Q: The target is a fimbrial protein from Vibrio.

Target sequence: INMKKILFLVGVSSCLLTGQALATSGNATLSSSGNLVASSCDFELQDTTGSPLSSVSLPDISESNVFKLTNNGLATDEFGSPFQLAFSNCENTESIRMTYSEDAQTGTAEGINLVLVDASVKQDPSSIPNLFISGASTGVKQFSINYERNVENNEDVVIGSAAKVFNFVVTYL

Starting binder: MTRFERYMEQARRLGRSDEEAYLDFLLSMAMDGDEEALEELEEVARELGDEKFARLAAKLRARRQ

Folding the sequences together gives this model.
């Protein structure tokens, strides 16, 4: 009886020591669809080294770092995960329009949102400026996924997991 | 914030002039099928003598015909 109580208490203590209880983790799945297939460019989602990717894992953000953010505040770039949209073999293309949609965020975290960022600026699904490529046959556009706090009160922050799908559509002109 | 205001803010952060940002916004609206935006783009590009946006407007107009 006493030995079983001791083992139970050790197990409970081990669960309380995990860092996951004090931080939010983020995972973003990146996909492309739509107008991409009817283009004069080849298109690929890549990590910043040029390797193909379909997801990014963000650095964990501690509860204390979330508390430092204001409502609608972005976490600093150190908590973001960069990626790039790569195009190649472009013909008769001067402008690349990018739009995206977000699926509903899943996971157990509350008060924190995964967002698309360009140069530390939160993006809007239909308001990304066109990329002008005047005569270029290859190039990249870099973005990041980062955390955004979306509640005013710390008591409404719930640390946990967050996951979101970002669906890109690329149109050539 | 309106779609226009968000677009202009993002373009400014990328170092674009207000003029280029406005033409780029019209182009984006026109690429979504907004005929009034295409007409405005054609007019403003002509008035400003902006050959890049005039070419882009012409390509988009031709695609619709």
């Amino acid at each position: 009886i006493n030995m079983k109580k001791i083992l139970f208490l050790v197990g409970v203590s081990s669960c309380l020591l995990t860092g996951q209880a004090l931080a939010t983790s983020g995972n973003a799945t990146l996909s492309s669809s739509g107008n991409l297939v009817a283009s004069s460019c080849d298109f690929e989602l890549q990590d910043t080294t040029g390797s193909p990717l379909s997801s990014v894992s963000l650095p964990d953000i501690s509860e204390s770092n979330v508390f430092k953010l204001t409502n609608n505040g972005l976490a600093t770039d150190e908590f973001g995960s960069p990626f790039q949209l790569a195009f190649s073999n472009c013909e008769n293309t001067e402008s690349i329009r990018m739009t995206y949609s977000e699926d509903a965020q899943t996971g157990t975290a509350e008060g924190i949102n995964l967002v698309l960022v360009d140069a530390s600026v939160k993006q809007d699904p239909s308001s990304i400026p066109n990329l002008f490529i005047s005569g270029a046959s290859t190039g990249v556009k870099q973005f990041s996924i980062n955390y955004e706090r979306n509640v005013e009160n710390n008591e409404d922050v719930v640390i946990g997991s967050a996951a979101k799908v970002f669906n890109f559509v690329v149109t050539y002109l | 914030m309106t779609r226009f205001e968000r677009y202009m803010e993002q373009a400014r952060r990328l170092g674009r002039s207000d003029e280029e940002a406005y033409l780029d916004f019209l182009l984006s609206m026109a690429m979504d099928g907004d005929e009034e935006a295409l007409e405005e783009l054609e007019e403003v590009a002509r008035e400003l003598g902006d050959e890049k946006f005039a070419r882009l407007a012409a390509k988009l107009r031709a695609r619709r015909q």

A: Every structure and binding outcome here is a computed prediction, not a measurement.

Q: The first mutant combines Tyr7Phe, Gln10Leu, Arg13Leu and Leu56Glu. Binder Tyr7 lies along target Ser127 to Pro129, Gln10 hydrogen-bonds to target Gln123, Arg13 touches target Val121, and Leu56 meets target Ser95, Phe132 and Leu173. Does this strengthen, weaken or preserve binding?

A: Weakens it greatly, by this estimate, with no reliable pose. Placing a charge against greasy side chains may be costly, though no mutation is isolated.

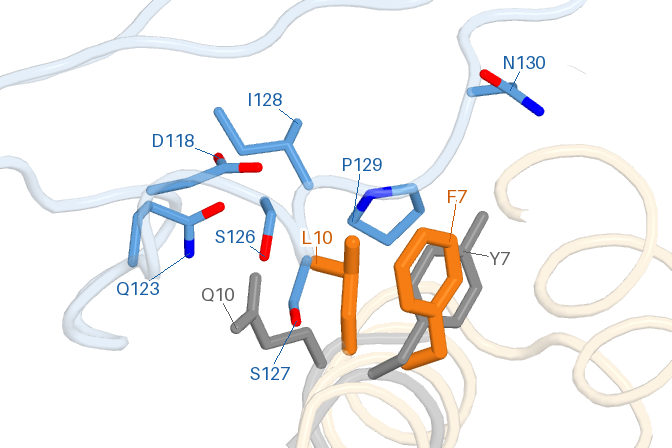
Gln10Leu and Tyr7Phe on the earlier pose near target Gln123 and Pro129, with old side chains gray, new ones orange and target residues blue. Here and below, any dashes link polar atoms that lie close in one sampled model; the text follows the consensus of the predictions, so the two can differ.

Q: Next come Tyr7Phe, Gln10Tyr, Lys52Met and Ala54Gln. Binder Tyr7 and Gln10 both touch target Pro129, Lys52 grazes target Phe132, and Ala54 has no lasting contact. Stronger or weaker?

A: Stronger, as predicted, and it becomes the current lead. Binder Tyr10 rests against target Ser127 and Pro129, while binder Met52 and Leu27 engage target Phe132. Binder Phe7 and Gln54 make no consistent contact. Better nonpolar coverage of the proline and phenylalanine probably helps.

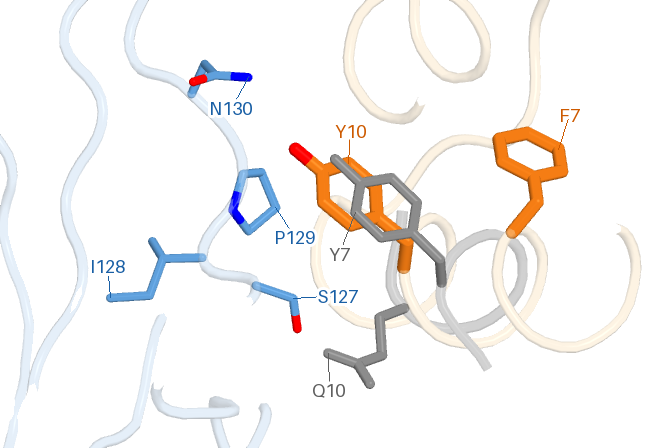
Gln10Tyr and Tyr7Phe near target Ser127 and Pro129, with the old binder on the new pose.

Q: What affinity change is expected for Leu27Val, Lys59Trp and Arg63Leu? Binder Leu27 touches target Phe132, Lys59 bonds to target Glu94 and the Asn92 backbone, and Arg63 to the target's Tyr172 backbone.

A: A large predicted decrease, without a dependable pose. Neither tryptophan nor leucine supplies the flexible, charged hydrogen-bond donor those partners may need.

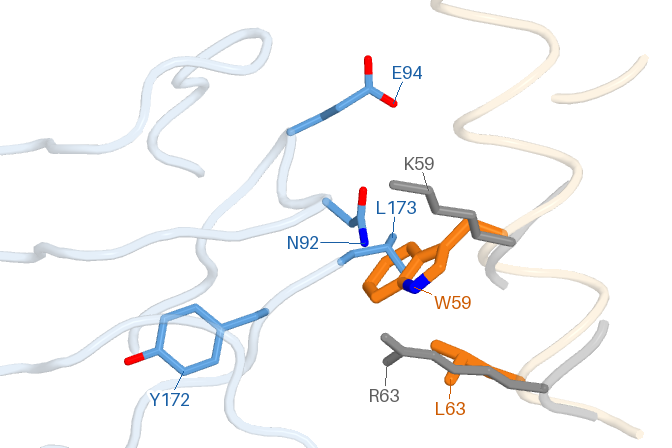
Lys59Trp and Arg63Leu on the earlier pose, near target Asn92, Glu94 and Tyr172.

Q: Are Arg12Trp, Leu14Glu and Leu56Arg beneficial, detrimental or neutral? Binder Arg12 brushes target Val121, Leu14 touches target Pro129, and Leu56 sits against target Phe132 and Leu173.

A: Strongly detrimental in the prediction, and the placement is uncertain. Binder position 56 again carries a charge into largely nonpolar surroundings, a possible cause.

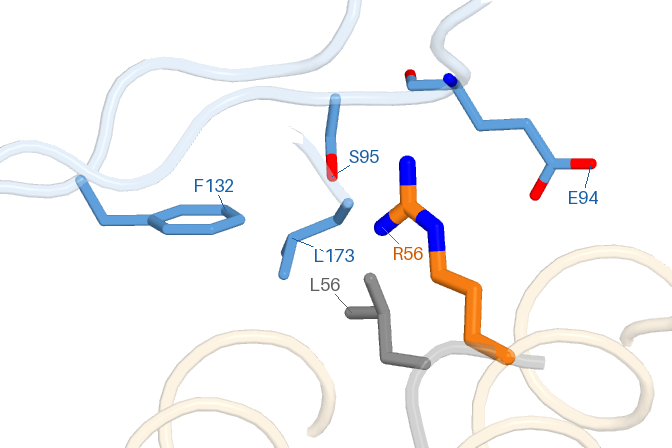
Leu56Arg near target Ser95, Phe132 and Leu173.

Q: What is your estimate for Arg13Asn, Met52Ser, Lys59Val and Arg63Tyr? Binder Arg13 now hydrogen-bonds to target Ser127, Met52 covers target Phe132, and Lys59 and Arg63 flank target Leu173.

A: Binding weakens sharply, by this estimate, and no clear pose emerges. Serine and valine may be too short to reach the former partners.

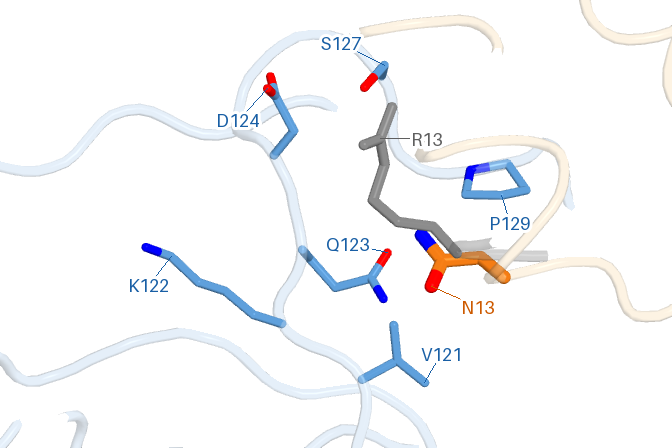
Arg13Asn on the earlier pose, near target Val121, Asp124 and Ser127.

Q: Consider Arg13Ala, Phe53Ile, Leu60Ile and Arg63His. Binder Arg13 spans target Val121, Gln123, Asp124 and Ser127, Phe53 meets target Phe132, Leu60 skims target Leu173, and Arg63 bonds to target Tyr172. Stronger than the current lead, or weaker?

A: Much weaker, as modelled. Binder Ala13 keeps only target Val121, and binder His63 touches target Val37 but loses the backbone bond. The binder's isoleucines contact target Phe132 and Leu173, but binder Tyr10 leaves target Pro129. The added nonpolar contacts apparently cannot repay these losses.

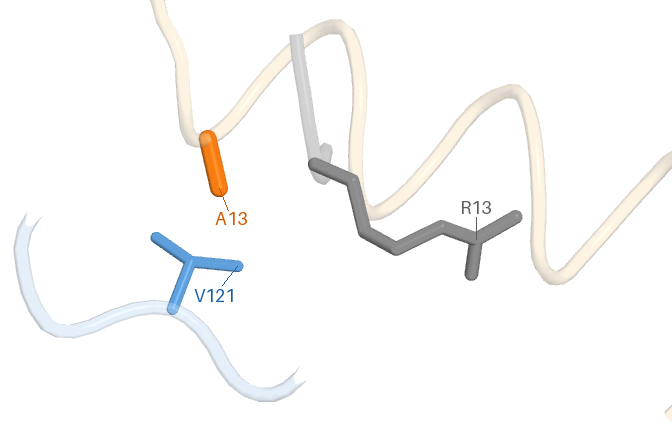
Arg13Ala beside target Val121, with the old binder on the new pose.

Q: How should affinity change with Asp24Gln, Leu56Ala and Lys59Ala? Binder Asp24 hydrogen-bonds to target Asn130, while Leu56 and Lys59 touch target Leu173.

A: A steep decrease is expected, with no trustworthy pose. The alanines probably leave that leucine uncovered, and the longer glutamine may disturb the hydrogen bonding.

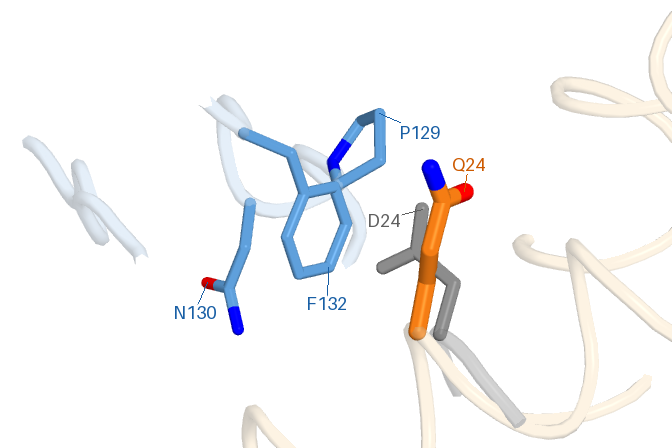
Asp24Gln near target Asn130 and Phe132.

Q: Which label fits Arg12Met, Arg13Met, Asp32His and Arg63Glu? Binder Arg12 and Arg13 lie by target Val121, Asp32 forms a salt bridge with target Arg97, and Arg63 bonds to the target's Tyr172 backbone.

A: Detrimental, by a wide predicted margin, and the pose is unresolved. Histidine cannot replace a negative charge, and glutamate ordinarily cannot donate a hydrogen bond. Either could matter.

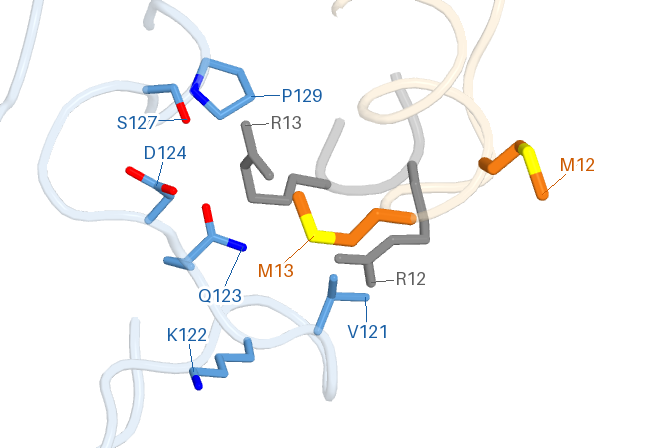
Arg13Met and Arg12Met on the earlier pose, near target Val121 and Asp124.

Q: Do Leu27Arg, Phe53Leu, Arg55Lys and Leu56His strengthen, weaken or preserve binding? Binder Leu27, Phe53 and Leu56 surround target Phe132, and Arg55 pairs with target Glu94.

A: They weaken it greatly, by this estimate, and the binder docks differently. Its Arg27 reaches target Thr108 and Ile159, its Lys55 target Glu155 and Val157, and its His56 target Glu110 and Val158. Its Leu53 finds no regular partner. Disrupting the nonpolar cluster plausibly costs the original site.

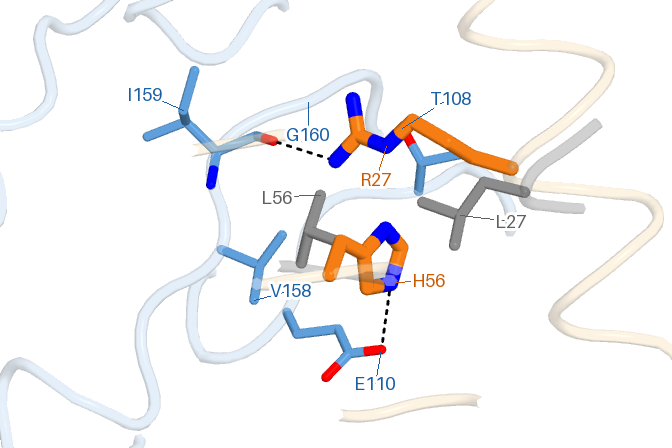
Leu56His and Leu27Arg near target Thr108, Glu110 and Val158, with the old binder on the new pose.

Q: With Arg13Met, Leu14Gly and Lys59Ser, the binder changes residues touching target Ser127, Pro129 and Glu94, respectively. A stronger binder or a weaker one?

A: A far weaker one in the model, with no settled position. Methionine and serine remove charges, and glycine can loosen a helix, so the cause is ambiguous.

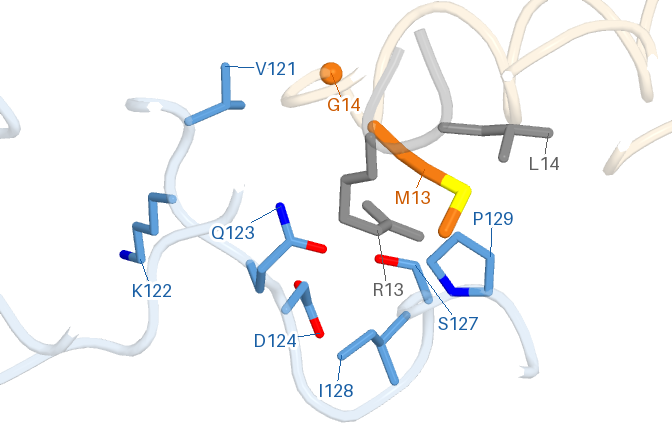
Arg13Met and Leu14Gly near target Val121, Ser127 and Pro129.

Q: What change is expected from Phe53Tyr, Gln54Arg and Lys59Ala? Binder Phe53 touches target Phe132, Gln54 is free of the target, and Lys59 bonds to target Asn92 and Glu94.

A: A large predicted decrease, without a credible pose. Alanine cannot make the lysine's bonds, and tyrosine's hydroxyl may fit the nonpolar cluster poorly.

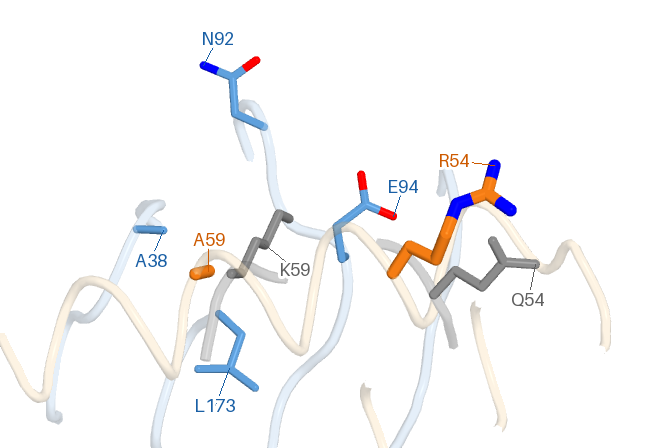
Lys59Ala and Gln54Arg near target Asn92, Glu94 and Leu173.

Q: How would you label Ser28Asp, Met31Phe and Arg63Glu? Binder Ser28 hydrogen-bonds to target Arg97, Met31 touches target Arg97, Thr171 and Leu173, and Arg63 engages target Tyr172 and Leu173.

A: Heavily detrimental, as computed. Binder Asp28 gains a salt bridge to target Arg97 and a hydrogen bond to target Ser127. However, binder Phe31 loses target Leu173, and binder Glu63 disengages. Losing hold of the end of the target chain seems to outweigh the gains.

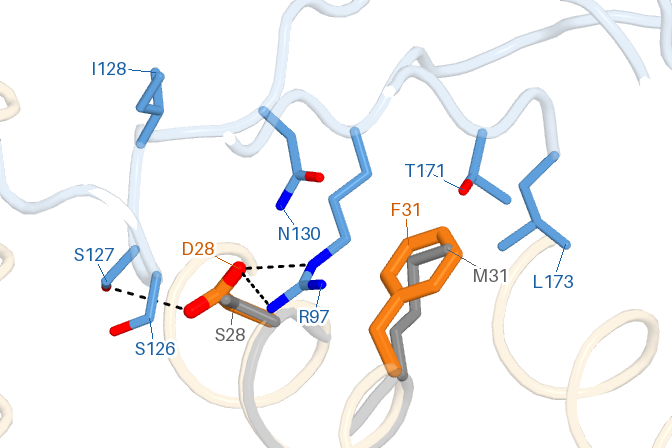
Met31Phe and Ser28Asp near target Arg97, Thr171 and Leu173, with the old binder on the new pose.

Q: What is your estimate for Phe4Leu, Ala11Gly and Leu14Glu? Of these binder residues, only Leu14 has a regular contact, with target Pro129.

A: Binding strengthens, by this estimate, making this the current lead. None of the new residues holds the target. Binder Arg13 leaves target Val121 for Ala119 and a salt bridge with Asp118, binder Arg3 meets target Ser127, and binder Leu27 and Leu56 lose target Phe132. The first helix may settle differently, but the contacts do not fully explain the gain. Leu14Glu also appeared in a much poorer mutant, so its companions matter.

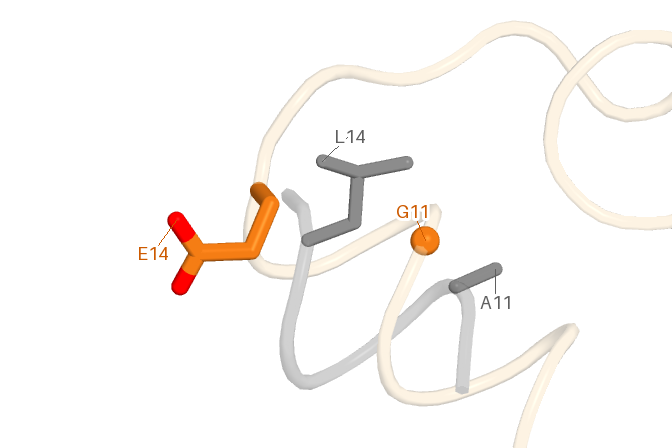
Leu14Glu and Ala11Gly, with the old binder on the new pose and no target residue close enough to draw.

Q: Take Arg3Ala, Met52Tyr and Arg63Leu. Binder Arg3 bonds to the target's Ser126 backbone near the like-charged target Arg97, Met52 touches target Glu94 and Phe132, and Arg63 bonds to target Tyr172. Stronger or weaker?

A: Much weaker, as predicted, with the docking uncertain. Any relief of repulsion may be outweighed by lost backbone bonds or by tyrosine's bulk.

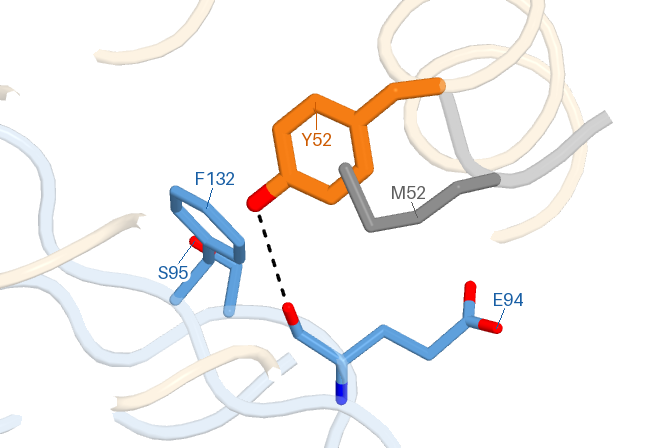
Met52Tyr near target Glu94, Ser95 and Phe132.

Q: What affinity change do you expect from Arg13Asn, Asp24Asn, Phe53Val and Lys59Leu? These binder positions contact target Asp118, Asn130, Phe132 and Asn92, respectively.

A: A large decrease is predicted, and no firm pose appears. Removing charges and shrinking an aromatic side chain could weaken several anchors at once.

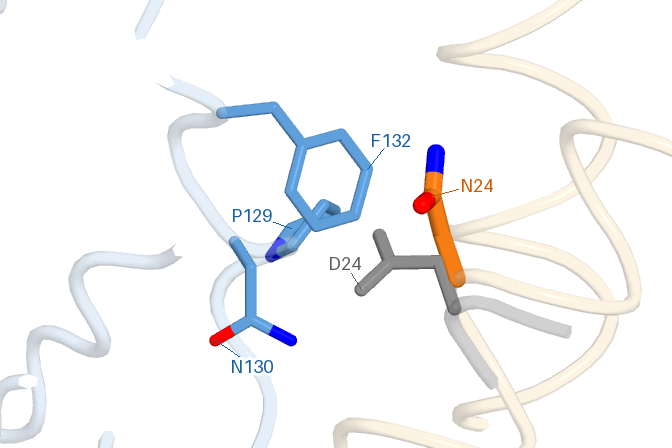
Asp24Asn on the earlier pose, near target Asn130 and Phe132.

Q: Are Phe7Tyr, Arg16Tyr and Asp24Val beneficial, detrimental or neutral? Binder Phe7 now touches target Ser127 and Pro129, while Arg16 and Asp24 both hydrogen-bond to target Asn130.

A: Strongly detrimental in the model, with no convincing placement. Tyrosine at binder position 7 was compatible with the starting pose, so disrupted bonding to target Asn130 is the likelier cause.

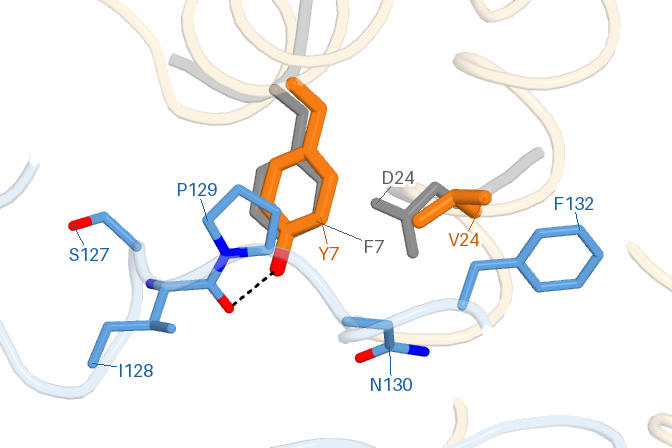
Phe7Tyr and Asp24Val near target Ser127, Pro129 and Asn130.

Q: Which design is best overall?

A: The current lead, carrying Phe4Leu, Tyr7Phe, Gln10Tyr, Ala11Gly, Leu14Glu, Lys52Met and Ala54Gln. It has a confidently modelled interface and is predicted to bind far better than the start.

Final binder: MTRLERFMEYGRREGRSDEEAYLDFLLSMAMDGDEEALEELEEVARELGDEMFQRLAAKLRARRQ

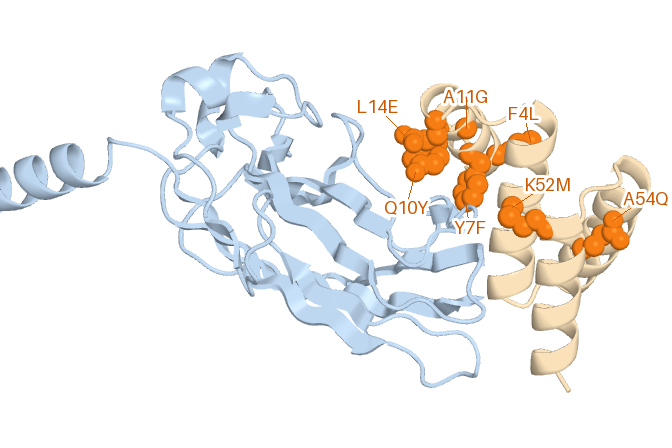
The final complex, with the target pale blue, the binder pale orange and side chains that differ from the start as orange spheres.

Q: What does this target want from a binder?

A: The predictions favor a nonpolar center ringed by polar anchors, though the mutations come in groups and individual roles are inferred. Binder Met52 and Phe53 cover target Phe132, Leu56 meets target Leu173, and Met31 lies against target Arg97 and Thr171. The binder's aromatic Phe7 and Tyr10 cover target Pro129, with the tyrosine also hydrogen-bonding to target Lys141.

Around them, binder Arg16 and Asp24 hold target Asn130. Long, basic side chains at binder positions 3, 59 and 63 reach the target backbone at Ser126, Asn92 and Tyr172. Salt bridges join binder Arg6, Arg13, Asp32 and Arg55 to target Asp124, Asp118, Arg97 and Glu94, respectively.

The predictions disfavor charged, polar or tiny residues at binder position 56, and replacing binder Arg13, Asp24, Phe53, Lys59 or Arg63: every mutant that does so fares much worse.